Substitutions in a minibinder designed against the regulatory protein ArsR

Target, ArsR from Bacillota (possibly one domain of the protein): MRGDIYDRRARIAKALAHPLRLKIIDQLASDRERCVCELVEAIGCDQPVISKHLAVLRNAGVVAFRQEGTSVYYRLRTPCIKNFLECIDRVIKEDLQEIKKEMDGVFSCIDLG

Starting minibinder, 68 residues: GYYEKYNLNVDGYKYSDKEAREFGREYARDMLDEEITSVEEVDDDGNRWLVFRNEDDEVIAAIMVPDQ

This is the structural model for those sequences.
């Protein structure tokens, strides 16, 4: 059961299920490589927080790294993870369109005149 | 060494013992749905590790910590 494909899928999905990890993925999208200090600056979280989330992503196999001198650079190991985010964005977009439709109906009834 | 495939350290960030114990248990619970039943201090090749194991005595995570 631990090596089951569904267990493996769930572990990767759990690694993606955090706002800061999704922000890190966005920073590494489009074949970008970034060190932790660039991620700290772009996301605005302290290095211990970023480092913890990078460890989670690396151990799930979502990011890879290379060492160049004293610097470590991270990248998406599988760039197609961006397609998963695009699918999620479609769900968000449809939900927001429903909310907008309901709001427009309320404003029409009120006659903001 | 042996614990590197379970290693939660990145970027040379040095966890305190307290941070490491908190993170290791949190990681096992939240990411792997595992309960940690032991945390052992292990010397491997001159490095001090905190090694996190589940009920089946399997290594779940390892965090290198500085000397005390």
């Amino acid at each position: 059961m631990r090596g089951d494909i569904y267990d493996r899928r769930a572990r990767i999905a759990k690694a993606l299920a955090h706002p800061l990890r999704l922000k890190i993925i966005d920073q590494l999208a489009s074949d970008r490589e970034r060190c932790v200090c660039e991620l700290v600056e772009a996301i605005g979280c302290d290095q211990p927080v970023i480092s913890k989330h990078l460890a989670v992503l690396r151990n799930a196999g979502v990011v890879a790294f290379r060492q160049e001198g004293t610097s470590v650079y991270y990248r998406l190991r599988t760039p197609c993870i961006k397609n998963f985010l695009e699918c999620i964005d479609r769900v968000i977009k449809e939900d927001l369109q429903e909310i907008k439709k309901e709001m427009d109906g309320v404003f029409s009834c009120i006659d903001l005149g | 060494g042996y614990y590197e495939k379970y290693n939660l350290n990145v970027d040379g960030y040095k966890y305190s013992d307290k941070e490491a114990r908190e993170f290791g248990r949190e990681y096992a619970r939240d990411m792997l749905d595992e309960e940690i039943t032991s945390v052992e201090e292990v010397d491997d090749d001159g490095n001090r590790w905190l090694v996190f194991r589940n009920e089946d005595d399997e290594v779940i995570a390892a965090i290198m910590v500085p000397d005390q």

The site lay mainly on target helices. The binder's first helix met target R11, K14, K52, A55 and V56, while its first strand and the following loop formed backbone hydrogen bonds to target R58 and reached across to P48, V36 and Y74. All structures and binding effects were model predictions, and experiments might show otherwise. Each variant was made from, and compared with, the best design so far, called the parent sequence.

Variant 1. F23D replaced a first-helix phenylalanine that rested on target K52, A55 and V56. Under F23D, predicted binding was worse. No reliable bound structure emerged, possibly because a short, charged side chain covers alanine and valine poorly.

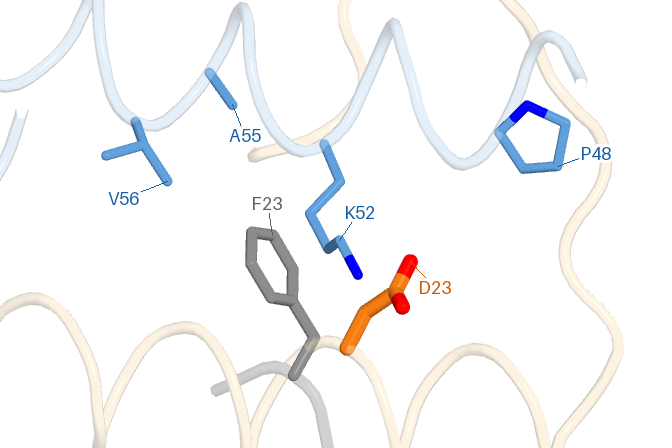
F23D, with the old side chain in gray, the new one in orange, and target P48, K52, A55 and V56 in blue. The close-ups each come from a single predicted structure, whose polar contacts are dashed; the text follows the consensus of the predictions, so the two can differ.

Variant 2. L8I altered a loop leucine that grazed target A55, R58 and N59, and F23V removed the ring lying on target K52, A55 and V56. Next to the parent sequence, this variant was predicted to bind worse. Its placement was uncertain. Valine may have been too small for the patch, although L8I could also have contributed.

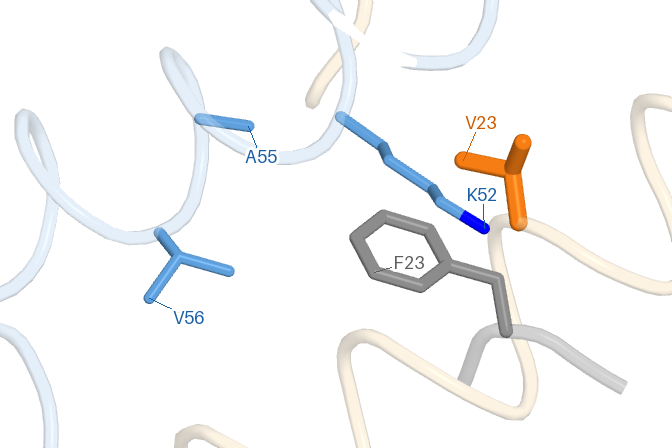
F23V beside target K52, A55 and V56.

Variant 3. Y15F removed the hydroxyl from a loop tyrosine in marginal contact with target S51 and K52. Predicted affinity improved, and the substitution was carried forward. F15 settled against both residues, binder E19 reached target P48, and binder N7 lost its backbone hydrogen bond to target R58. Without the polar hydroxyl, the ring probably fitted more closely.

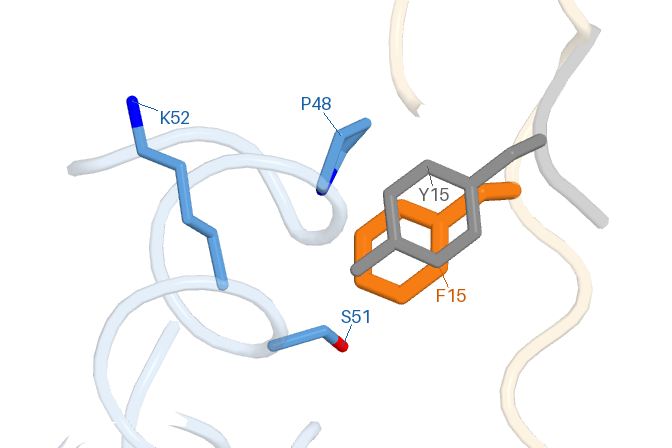
Y15F beside target P48, S51 and K52.

Variant 4. F23E replaced the ring on target K52, A55 and V56, and Y27F altered a helix tyrosine touching target V56 and N59. Under these substitutions, modelled binding was far worse. The complex could not be placed with confidence. An acid at position 23 again seemed unsuited to the nonpolar patch, but the effect of Y27F was not separated.

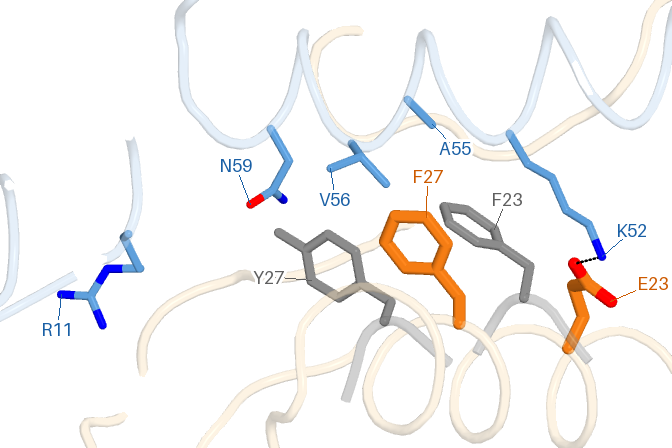
Y27F and F23E beside target R11, K52, A55, V56 and N59.

Variant 5. Y6I replaced a first-strand tyrosine that had no persistent target contact. The variant was predicted to bind far better than the parent sequence and took its place. I6 lay against target N59, binder E4 gained a salt bridge to target R11 and a hydrogen bond to N59, and binder N7 regained its bond to target R58. Binder Y13, E19 and F23 lost some packing. Isoleucine, which is β-branched and favors strands, may have helped seat the whole strand.

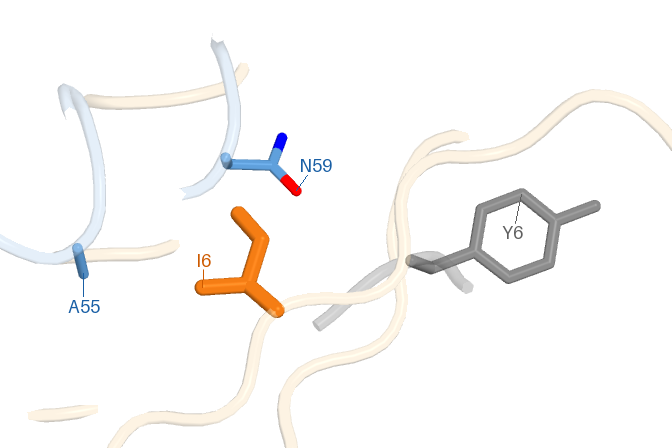
Y6I near target A55 and N59, with the old binder superposed on the new pose.

Variant 6. I6V shortened the side chain touching target N59, and Y27R replaced a tyrosine that contacted target V56 and hydrogen-bonded to N59. Computed affinity declined. V6 and R27 kept their respective packing partners, but R27 lay near target R21, suggesting charge repulsion. Among other shifts, binder E4 lost its salt bridge and binder M31 left target A15 and V56. Neither substitution was tested alone.

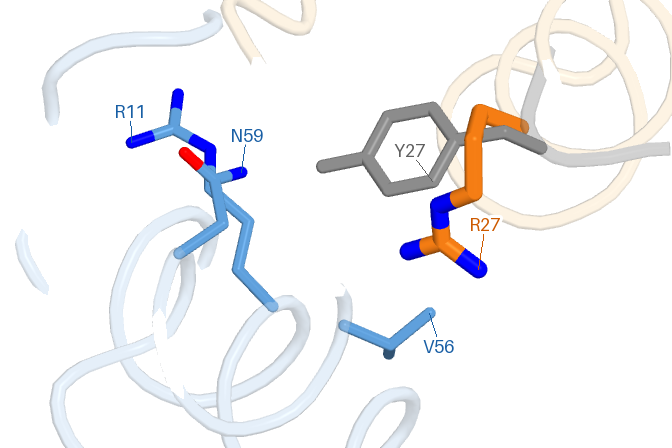
Y27R beside target R11, V56 and N59.

Variant 7. M31D replaced a helix methionine lying against target K14, A15 and V56. Under M31D, binding was predicted to be worse. D31 formed a salt bridge with target R21, which apparently did not make up for the lost nonpolar packing.

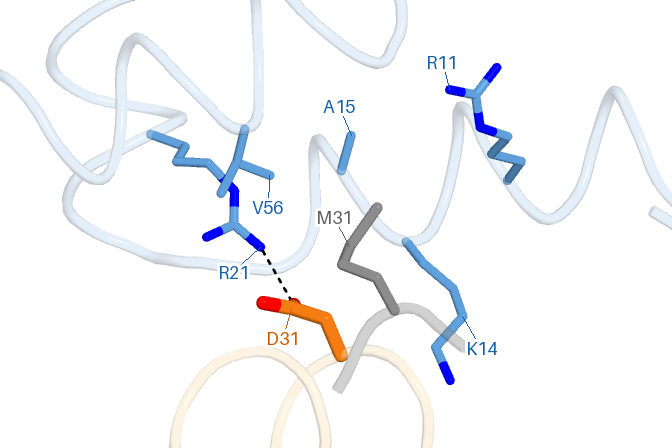
M31D beside target R11, K14, A15, R21 and V56.

Variant 8. N7L replaced a first-strand asparagine whose backbone hydrogen-bonded to target R58. Relative to the parent sequence, the variant was expected to bind worse. L7 kept that bond, so the contacts did not explain the result.

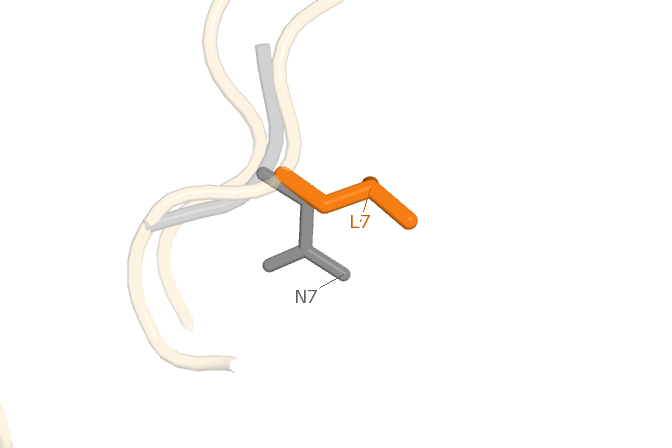
N7L, with no target residue close enough to draw.

Variant 9. E4D shortened a first-strand glutamate that packed and paired with target R11 and hydrogen-bonded to target N59, while D67P changed a loop residue without stable target contacts. Predicted affinity improved, and both substitutions entered the parent sequence. D4 kept the salt bridge and hydrogen bond but not the packing, and P67 gained no contact. The shorter acid may have held these bonds with less loss of flexibility, though proline could also have helped.

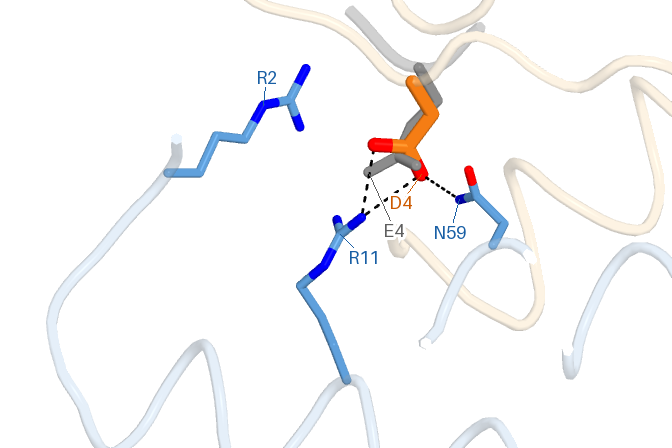
E4D beside target R2, R11 and N59.

Variant 10. M31W enlarged the helix residue touching target K14, A15 and V56. Under M31W, computed binding was far worse. W31 retained those contacts and added target R21, but binder D33 lost its salt bridge to target K14. The rigid ring may have disturbed a spot better suited to a slender, flexible nonpolar chain.

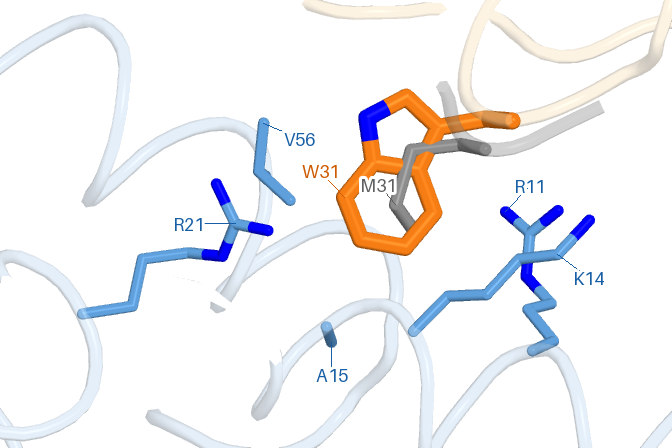
M31W beside target R11, K14, A15, R21 and V56.

Variant 11. Y2G removed a loop side chain resting on target M1, and F23W enlarged the ring on target K52 and V56. Next to the parent sequence, the variant was predicted to bind worse. G2 made a backbone hydrogen bond to target R2, and W23 additionally reached target A55. Lost packing at M1 or excess bulk at position 23 could have been responsible.

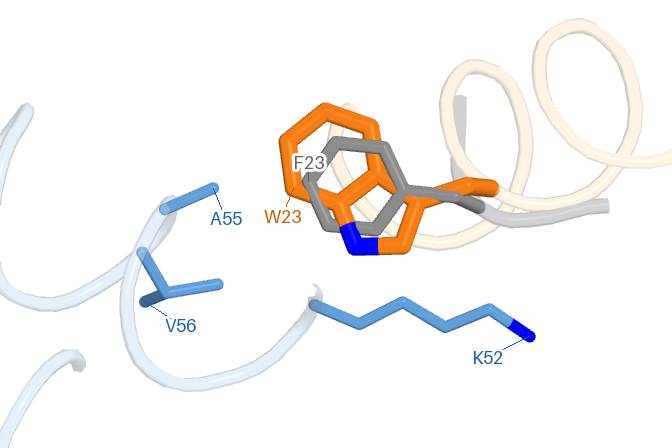
F23W beside target K52, A55 and V56.

Variant 12. I6L changed the strand residue touching target N59, and D57G changed a loop residue with no lasting target contact. Modelled affinity declined sharply. Neither new residue held a target contact. Leucine's different branching may have fitted poorly against N59, or glycine may have loosened the binder's fold.

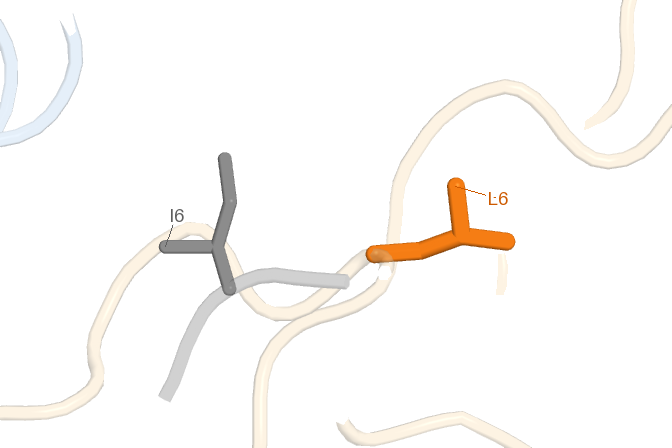
I6L, with the old binder superposed on the new pose and no target residue close enough to draw.

Variant 13. D4E and I6Y restored the starting residues where D4 had bonded to target R11 and N59 and I6 had touched N59. Under these reversions, predicted binding was far worse. Neither E4 nor Y6 engaged the target steadily, and contacts shifted elsewhere, including a regained salt bridge from binder E26 to target K52. Together with variant 5, this suggested that the acid at position 4 relied on its strand neighbor at position 6 to reach the target.

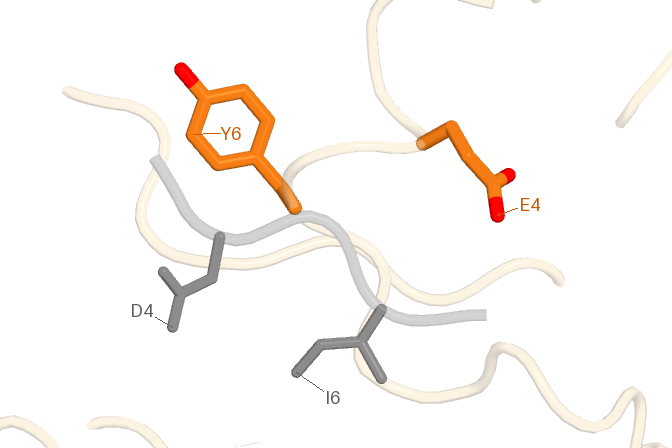
D4E and I6Y, with the old binder superposed on the new pose and no target residue close enough to draw.

Variant 14. D4W replaced the aspartate bonded to target R11 and N59. The variant was expected to bind worse than the parent sequence. W4 only brushed N59, and binder I6 lost its contact there. A bulky, neutral ring could not pair with arginine and may have displaced the strand.

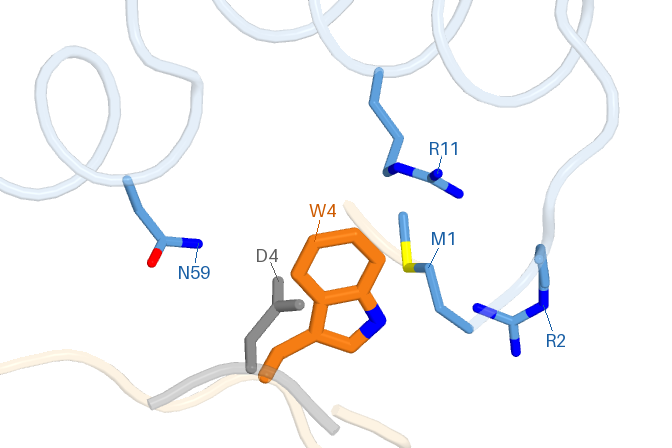
D4W beside target M1, R2, R11 and N59.

Variant 15. K5I replaced a first-strand lysine that grazed target N59. Predicted affinity held roughly steady, and the parent sequence was retained. I5 remained equally peripheral, which probably explained the tolerance, although binder Y2 gained a backbone hydrogen bond to target R2.

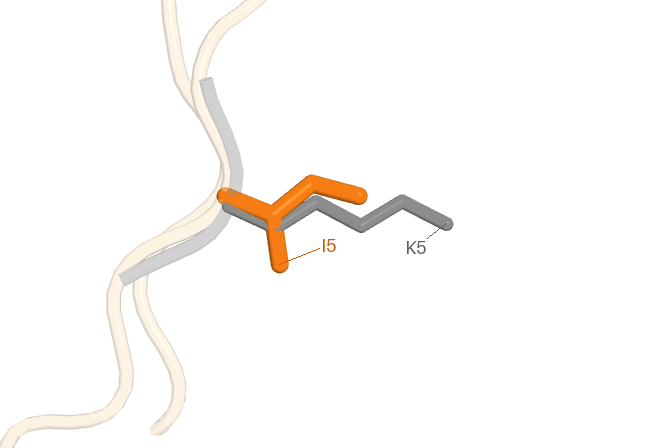
K5I, with no target residue close enough to draw.

Variant 16. E34A trimmed a loop glutamate that lacked a stable target contact. Under E34A, computed binding was essentially unaffected, and the substitution was not kept. A34 also stayed unengaged, suggesting that this side chain contributed little.

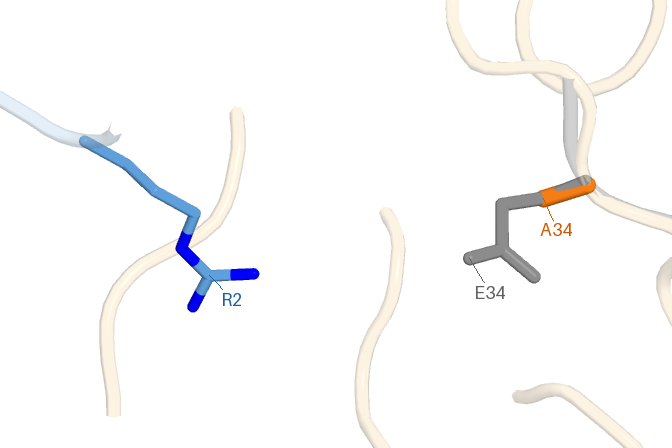
E34A near target R2.

The best design was variant 9, which carried E4D, Y6I, Y15F and D67P. Its interface was modelled with confidence, and it was predicted to bind far better than the starting minibinder.

Final sequence: GYYDKINLNVDGYKFSDKEAREFGREYARDMLDEEITSVEEVDDDGNRWLVFRNEDDEVIAAIMVPPQ

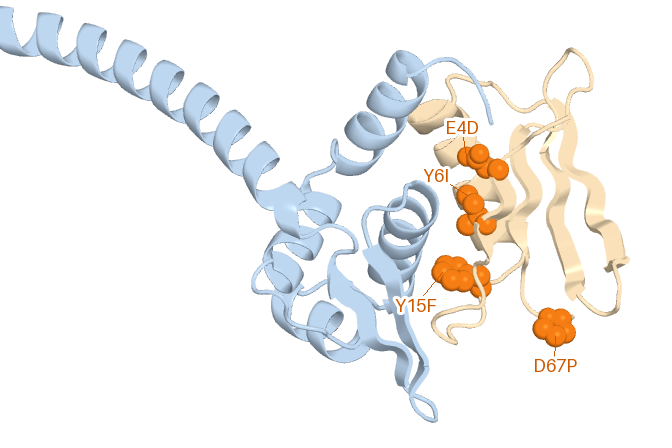
The final complex, with the target in pale blue, the binder in pale orange and side chains that differ from the start as orange spheres.

The predictions favored a binder strand seated against target R11, R58 and N59, with an acid at position 4, isoleucine at 6 and asparagine at 7. In the following loop, phenylalanine at 15 suited target P48, S51 and K52 better than tyrosine did. Binder V10, D11 and Y13 extended this surface but were never varied.

On the binder helix, the favored residues were F23 over target K52 and V56, Y27 against target V56 and N59, and M31 on target K14, A15 and V56, with nearby binder D33 pairing with K14. The predictions argued against aspartate at 23 or 31, tryptophan at 4 or 31, and leucine at 7. Other replacements at 23, arginine or phenylalanine at 27, and valine or leucine at 6 also fared poorly, but were tried only alongside another substitution.